The target is the Sigma D regulator from Oceanospirillales.

Target sequence: MLEKCNSAKERWGGVHKMIDGWLNERQQLIVQFCNLTASRPLDPDAAPLAEQLQGFCQVMMDYCSAGHFEIYEQLVAEAREFDDGGVEYASAVVPKLDALTGKCVDFNDRYDGSCTLEQLGKLPADLSLLGEILEERFQLEDQLIERLHTIHRETVTD

Starting nanobody, numbered sequentially along the chain: QVQLQESGGGLVAAGGSLRLSCAASGNSISKYIVGWYRQAPGKERELVASIFRSGRTNYADSVKGRFTISRDNAKNTVYLAMASLKPEDTAVYYCAALGKTYYDRPPSDPETYDYWGQGTQVTVSS

The two are predicted to dock like this:
């Protein structure tokens, strides 16, 4: 009885720490995105555009990979334990995230290596579209975290 | 494109500590996802810890709270600090680097990694 409450609190806390690390990675991704789109970089010692673009693609793919191979699986596992409709909710949302990841992969494939000057000329339009894709992705991820994880905080901490 | 060399292994008593180093050359280690793997005799290689390009870290359940992975970009080196060592931690420890994240393969899959060090033996005596 008391042991089960402590065990559930420990599992919830472990998942929460994982989510916090992932969201910190998201913040780094957002900063790098903003640096790519701004005429005035946030860091005055910022690397040349080609290096910034490569670094952005690397962090974006790390972020997307963590979602699919780590975060979503843990959220679904937690939702299954609480059996409160979260698994059904996830089944509607995760396919949308898969589709958005495909668009992120498409961007990565265009820009993660040597780019011609012609390809770089398309970058402003491609970044504008990617910004919309990322915004939709982050909104869905935040909803998924809230519905499958955050709502359980009161249950496990009491 | 990147070459990895582990060091810091050896014999240590149970409960002791070691710090492994993975020194990189040929390219900046910050461009790679870096994983520490270990292989005990007769067993498959298993992931111990990873550090991603953002600095995010991940650990196997068997080492959480005891091992810490870190990266020093100025020294072009990734470390594995191991504390509270157990005889079960005895293995050859390998550093591996991955420069490109694939959507269809988890970064924990050792077949995903392109670059590997030679390994360093860690032996924990009881």
């Amino acid at each position: 009885m008391l042991e089960k409450c402590n065990s559930a609190k420990e599992r919830w806390g472990g998942v929460h720490k994982m989510i916090d690390g992932w969201l910190n990675e998201r913040q780094q991704l957002i900063v790098q995105f903003c640096n790519l789109t701004a005429s005035r970089p946030l860091d005055p010692d910022a690397a040349p555009l080609a290096e910034q673009l490569q670094g952005f693609c690397q962090v974006m793919m790390d972020y997307c990979s963590a979602g699919h191979f780590e975060i979503y699986e843990q959220l679904v596992a937690e939702a299954r334990e609480f059996d409160d409709g979260g698994v059904e909710y996830a089944s509607a949302v995760v396919p949308k995230l898969d589709a958005l990841t495909g668009k992120c992969v498409d961007f990565n494939d265009r820009y993660d290596g040597s780019c011609t000057l012609e390809q770089l000329g398309k970058l402003p339009a491609d970044l504008s579209l990617l910004g919309e894709i990322l915004e939709e992705r982050f909104q869905l991820e935040d909803q998924l975290i809230e519905r499958l994880h955050t709502i359980h905080r009161e249950t496990v901490t009491d | 494109q990147v070459q990895l060399q582990e060091s810091g292994g050896g014999l240590v008593a149970a409960g002791g500590s070691l710090r492994l180093s993975c020194a990189a050359s040929g390219n900046s280690i910050s461009k790679y996802i870096v994983g520490w793997y270990r292989q005990a005799p007769g067993k498959e290689r298993e992931l111990v810890a990873s550090i991603f390009r953002s600095g995010r870290t991940n650990y196997a359940d068997s080492v959480k709270g005891r091992f810490t992975i870190s990266r020093d970009n100025a020294k072009n080196t990734v470390y594995l600090a191991m504390a509270s060592l157990k005889p079960e931690d005895t293995a050859v420890y390998y550093c591996a680097a991955l420069g490109k994240t694939y959507y269809d393969r988890p970064p924990s899959d050792p077949e995903t990694y392109d670059y590997w060090g030679q390994g360093t033996q860690v032996t924990v005596s009881s």

All structures and binding effects here are model predictions, so experiments might show something different.

## Trial 1: Gly99Gln

Problem: Is the Gly99Gln variant predicted to be the better binder?

Solution: Yes, it is predicted better and becomes the current lead. Gly99, in the binder's CDR3 loop, has no lasting contact, while glutamine just reaches the target's Gln58. Binder Tyr103 also gains a hydrogen bond to target His68. Glycine is very flexible, so replacing it may help by steadying the loop.

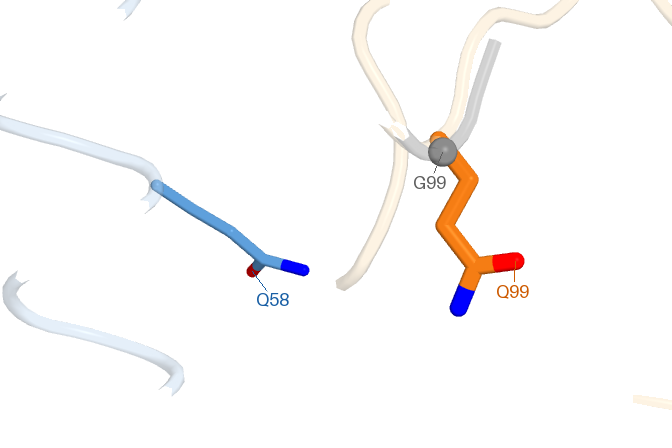
Gly99Gln beside target Gln58, with the old side chain gray, the new one orange and target residues blue. Throughout, dashed lines are the polar contacts of just the one model drawn; a bond that most other predictions lack is treated as absent in the text.

## Trial 2: Arg53Ile and Asn58Asp

Problem: Do Arg53Ile and Asn58Asp, both in CDR2, improve predicted binding?

Solution: It appears not; predicted binding worsens sharply, and no reliable pose emerges. In the current lead, Arg53 rests against target Gln58 and forms a salt bridge with Asp62, while binder Asn58 hydrogen-bonds to target Glu70. Isoleucine cannot form that bridge, and aspartate would put a negative charge near Glu70. Either could hurt.

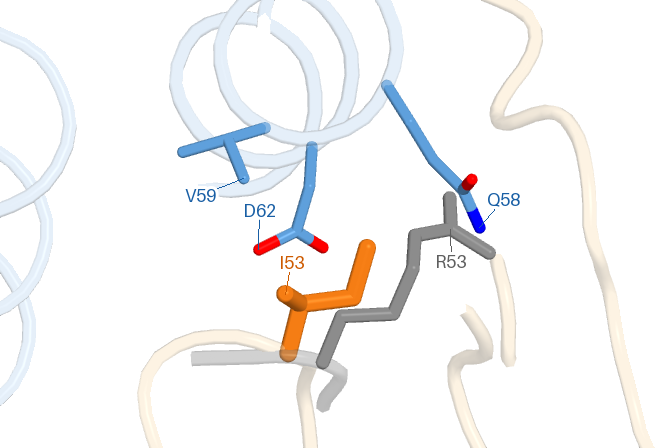
Arg53Ile with target Gln58, Val59 and Asp62.

## Trial 3: Thr57Ile and Arg105Lys

Problem: Are Thr57Ile and Arg105Lys predicted to strengthen or weaken binding?

Solution: They are predicted to strengthen it, and both join the current lead. Position 57 in CDR2 has no lasting target contact either way. In CDR3, Arg105 grazes target Phe69, and lysine grazes both Phe69 and Ser65. Binder Phe52 and Thr101 gain packing against target Asp62, suggesting an indirect benefit that cannot be assigned to either substitution.

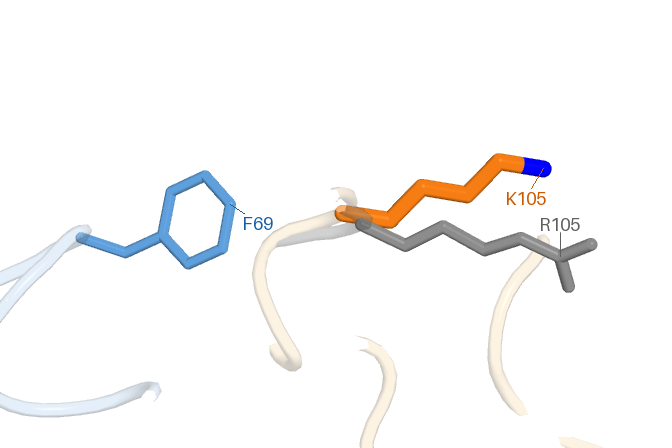
Arg105Lys beside target Phe69.

## Trial 4: Ile33Leu and Arg53Ile

Problem: Is the variant with Ile33Leu and Arg53Ile predicted to be the better binder?

Solution: No, it is predicted far worse, with no dependable pose. Ile33 in CDR1 lies against target Asp62, the salt-bridge partner of Arg53. Leucine only changes the branching, whereas Arg53Ile removes a charge. Since trial 2 shares Arg53Ile, it is the likelier cause, though not an isolated one.

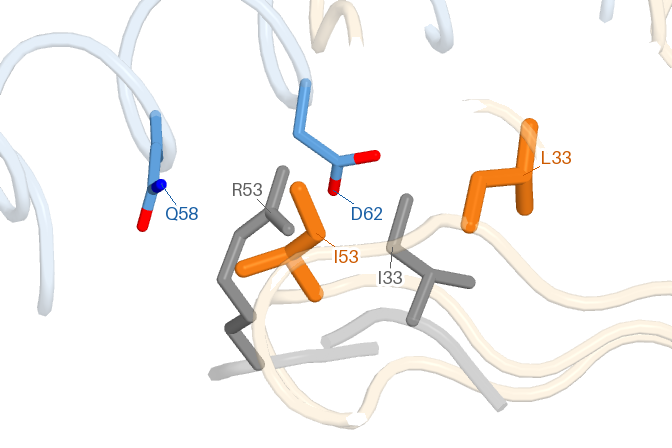
Arg53Ile and Ile33Leu with target Gln58 and Asp62.

## Trial 5: Ser54Thr and Asp104Tyr

Problem: Is the current lead improved by Ser54Thr and Asp104Tyr?

Solution: It appears not; predicted binding worsens. In CDR2, threonine keeps serine's hydrogen bond to target Glu25 and its backbone bond to Gln28, and adds packing against Gln28 and Val59. CDR3 position 104 only skims target Phe69, before and after. Elsewhere, binder Phe52 loses its packing on target Asp62, and Tyr103 trades packing on His68 for Met61. Those shifts may outweigh the added contact.

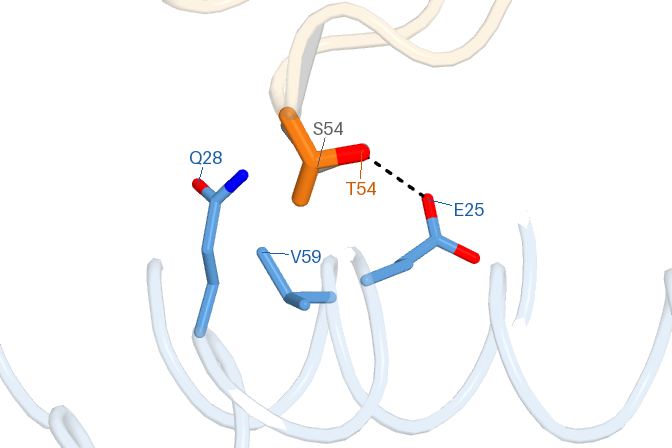
Ser54Thr with target Glu25, Gln28 and Val59.

## Trial 6: Ile33Val and Val34Ile

Problem: Are Ile33Val and Val34Ile, both in CDR1, predicted to strengthen or weaken binding?

Solution: They are predicted to strengthen it, and the current lead takes both. The shorter Val33 only brushes target Asp62, and position 34 makes no lasting target contact in either form. Binder Pro107 gains packing against target Phe69. The pair may let the nanobody settle better, but the contacts do not show which substitution matters.

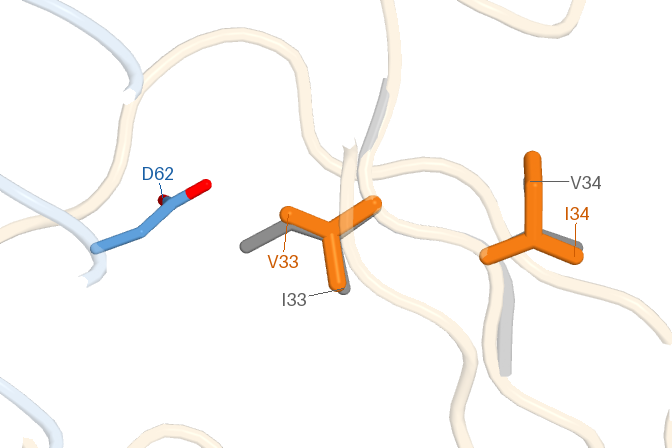
Ile33Val and Val34Ile near target Asp62.

## Trial 7: Ser54Arg and Tyr103Thr

Problem: Is the variant with Ser54Arg and Tyr103Thr predicted to be the better binder?

Solution: No, it is predicted far worse and cannot be placed reliably. In the current lead, Tyr103 in CDR3 hydrogen-bonds to the target's His68 and Asp98 and packs against its His68, Thr101 and Val105. Threonine is probably too short to span that patch. Arginine may also crowd Glu25 and Gln28 on the target, where the small Ser54 fits.

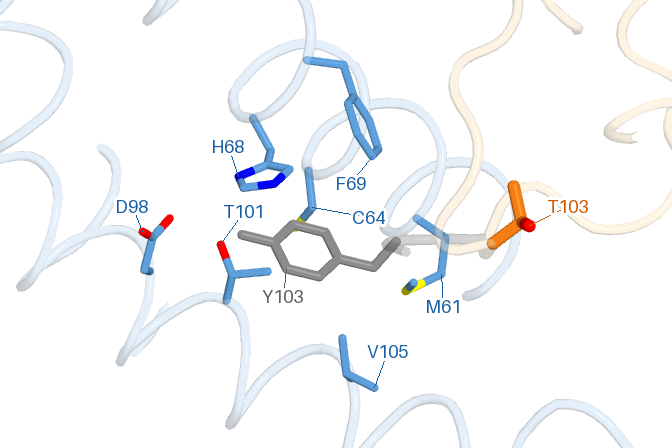
Tyr103Thr laid onto the earlier design's pose, with target residues including His68, Asp98, Thr101 and Val105.

## Trial 8: Thr101Pro and Tyr102Trp

Problem: Do Thr101Pro and Tyr102Trp, both in CDR3, improve predicted binding?

Solution: It appears not; predicted binding falls steeply. Tryptophan covers target Ser65, Ala66 and Phe69, where tyrosine only grazed Ser65. Proline still meets target Met61 but, lacking a hydrogen-bond donor, loses threonine's bond to Asp62, along with the packing there. Binder Tyr103 also lets go of target His68, and Pro107 of Phe69. The larger ring apparently cannot offset these losses.

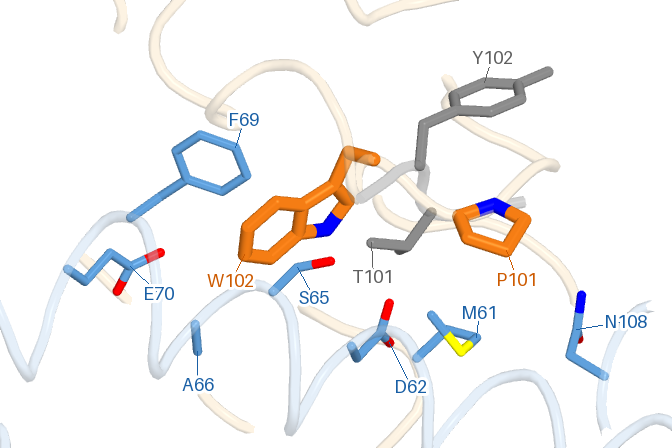
Tyr102Trp and Thr101Pro with target residues including Met61, Asp62, Ser65, Ala66 and Phe69.

## Trial 9: Phe52Ile and Arg53Lys

Problem: Are Phe52Ile and Arg53Lys predicted to strengthen or weaken binding?

Solution: They are predicted to weaken it greatly, leaving no trustworthy pose. Both CDR2 residues meet target Asp62 in the current lead. Lysine keeps the positive charge but lacks arginine's reach and flat hydrogen-bonding tip, while isoleucine lacks phenylalanine's broad ring. Keeping the charge does not rescue this pair.

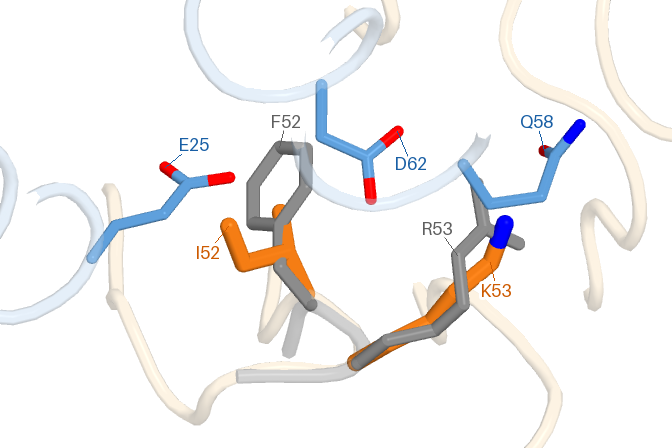
Arg53Lys and Phe52Ile with target Glu25, Gln58 and Asp62.

## Trial 10: Val33Lys

Problem: Is the Val33Lys variant predicted to be the better binder?

Solution: No, it is predicted worse. Valine lightly touches target Asp62, so a positive charge might seem welcome, but lysine finds no lasting contact. This CDR1 position may better suit a compact nonpolar side chain.

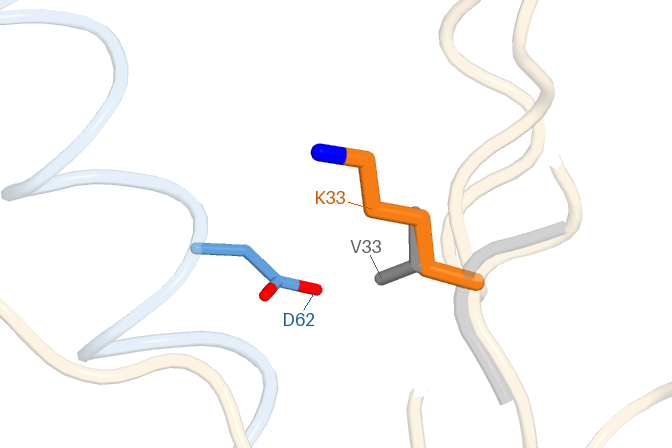
Val33Lys near target Asp62.

## Trial 11: Arg53Tyr

Problem: Is the current lead improved by Arg53Tyr?

Solution: It appears not; predicted binding is much worse. Tyrosine lies against target Gly55, Gln58 and Val59, but the Asp62 salt bridge is gone. Binder Arg56 also loses its hydrogen bond to the Asp62 backbone, and Tyr103 its hold on target His68. This lone substitution shows that Arg53 matters in the model, probably by anchoring the surrounding interface.

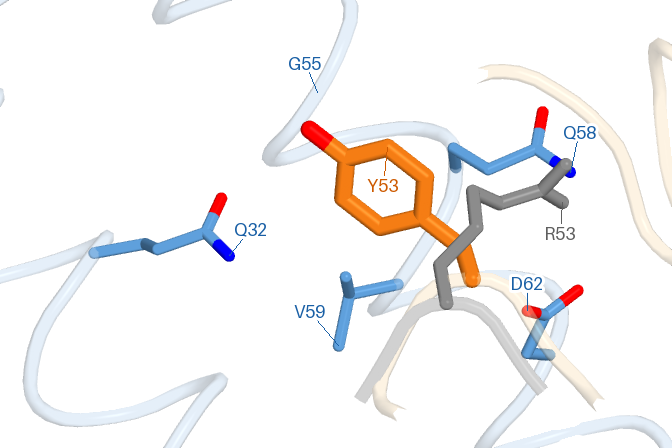
Arg53Tyr with target Gln32, Gly55, Gln58, Val59 and Asp62.

## Trial 12: Lys31Arg

Problem: Is Lys31Arg predicted to strengthen or weaken binding?

Solution: Neither; predicted binding stays about the same, and Lys31 remains. Both side chains at this CDR1 position are long and positive, and both only skim target Glu51 and Gln58.

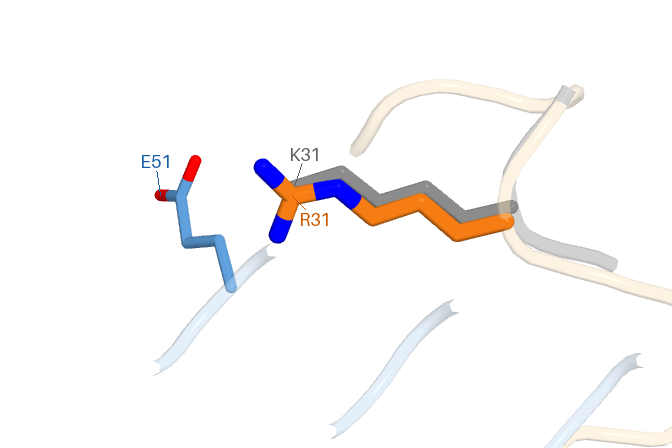
Lys31Arg near target Glu51.

## Trial 13: Ile57Leu and Gln99Gly

Problem: Is the variant with Ile57Leu and Gln99Gly predicted to be the better binder?

Solution: No, it is predicted far worse. Position 57 still has no lasting contact, and glycine gives up the light touch on target Gln58. Binder Lys100 loses its salt bridge to target Asp112, and binder Thr101 loses its Met61 packing and Asp62 hydrogen bond. New contacts from binder Arg53, Ser54 and Tyr102 do not compensate. A looser CDR3 would fit trial 1, although leucine may contribute.

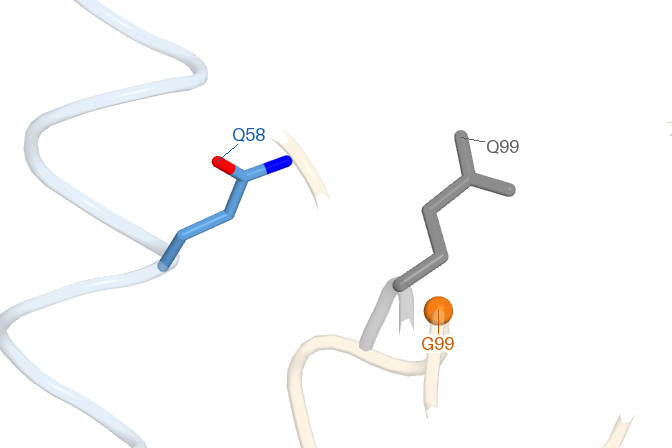
Gln99Gly beside target Gln58.

## Trial 14: Asp104Arg

Problem: Does Asp104Arg improve predicted binding?

Solution: It appears not; predicted binding worsens. Both residues only graze target Phe69, but next door, binder Tyr103 loses its hydrogen bond to target His68. Trial 5 also replaced Asp104 and disturbed Tyr103, so aspartate may help position its neighbor.

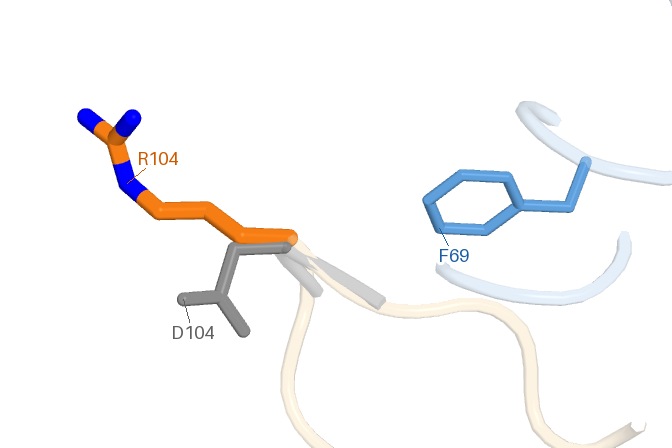
Asp104Arg near target Phe69.

## Trial 15: Lys105Val

Problem: Is Lys105Val predicted to strengthen or weaken binding?

Solution: Neither; predicted binding is about unchanged, so the current lead keeps lysine. Both residues just brush target Phe69, suggesting that this CDR3 position needs neither length nor charge.

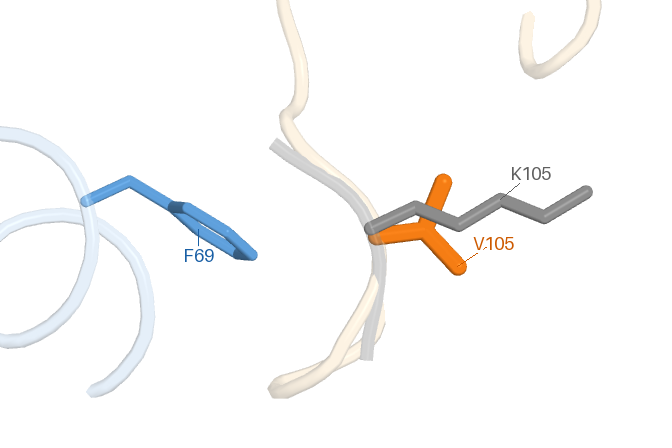
Lys105Val near target Phe69.

## Trial 16: Thr101Asp and Asp104Pro

Problem: Is the variant with Thr101Asp and Asp104Pro predicted to be the better binder?

Solution: No, it is predicted far worse, and its pose is uncertain. In the current lead, binder Thr101 packs against target Met61 and Asp62 and hydrogen-bonds to the latter. An aspartate there would probably be repelled, while proline at 104, on the fringe of target Phe69, could distort CDR3. Their effects cannot be separated.

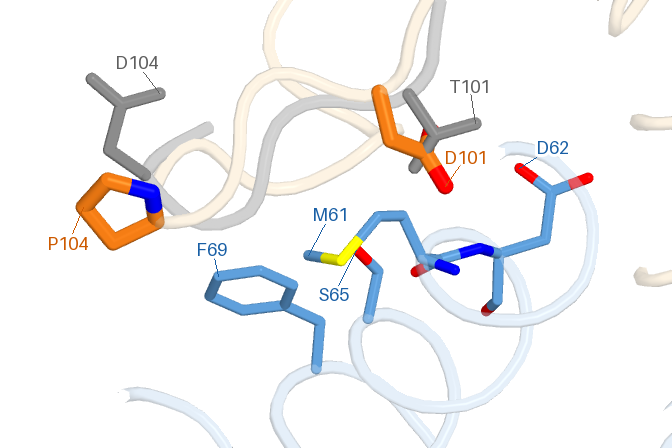
Thr101Asp and Asp104Pro with target Met61, Asp62, Ser65 and Phe69.

## Trial 17: Arg53Pro and Pro106Arg

Problem: Is the current lead improved by Arg53Pro and Pro106Arg?

Solution: It appears not; predicted binding drops sharply. In CDR3, Arg106 keeps proline's packing on target Phe69, adding a hydrogen bond to its backbone and a salt bridge to Glu73. However, Pro53 only grazes target Gln58 and Asp62, and binder Tyr103 loses its bond to His68. Losing Arg53 probably dominates, leaving Arg106's own value unknown.

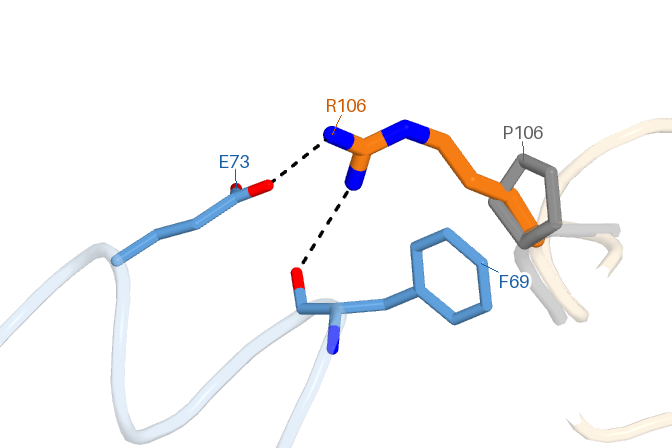
Pro106Arg with target Phe69 and Glu73.

## What this target wants

The best design is the lead from trial 6, carrying Ile33Val, Val34Ile, Thr57Ile, Gly99Gln and Arg105Lys. It is predicted to bind far better than the start, with a confidently modelled interface.

Final sequence: QVQLQESGGGLVAAGGSLRLSCAASGNSISKYVIGWYRQAPGKERELVASIFRSGRINYADSVKGRFTISRDNAKNTVYLAMASLKPEDTAVYYCAALQKTYYDKPPSDPETYDYWGQGTQVTVSS

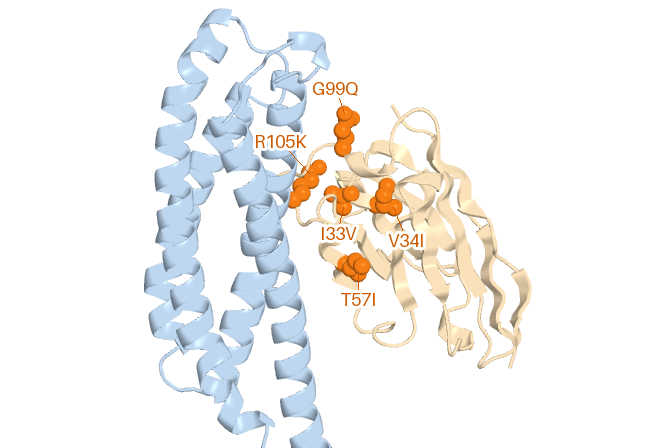
The final complex, with the target pale blue, the binder pale orange and side chains that differ from the start as orange spheres.

The predictions favor a binder built around Asp62 on the target's helical surface, with arginine at 53 for the salt bridge, Phe52 packed alongside and threonine at 101 donating a hydrogen bond. The rest of CDR2 meets acidic and polar residues: a small hydroxyl side chain at 54 for target Glu25, Arg56 for a salt bridge to the same residue, and Asn58 for target Glu70.

In CDR3, the favored design uses Tyr103's ring and hydroxyl to span the target's His68, Asp98, Thr101 and Val105. Binder Pro106 and Pro107 offer nonpolar surfaces to target Phe69, and Lys100 pairs with Asp112 in a target loop. Many of these roles rest on modelled contacts or paired substitutions alone.

The predicted gains come from positions with little direct contact, favoring glutamine over glycine at 99 and a compact nonpolar residue at 33, while 31 and 105 tolerate some change. The predictions argue against replacing Arg53 or Asp104, putting lysine at 33, or adding contacts at the cost of the bonds to target Asp62 and His68.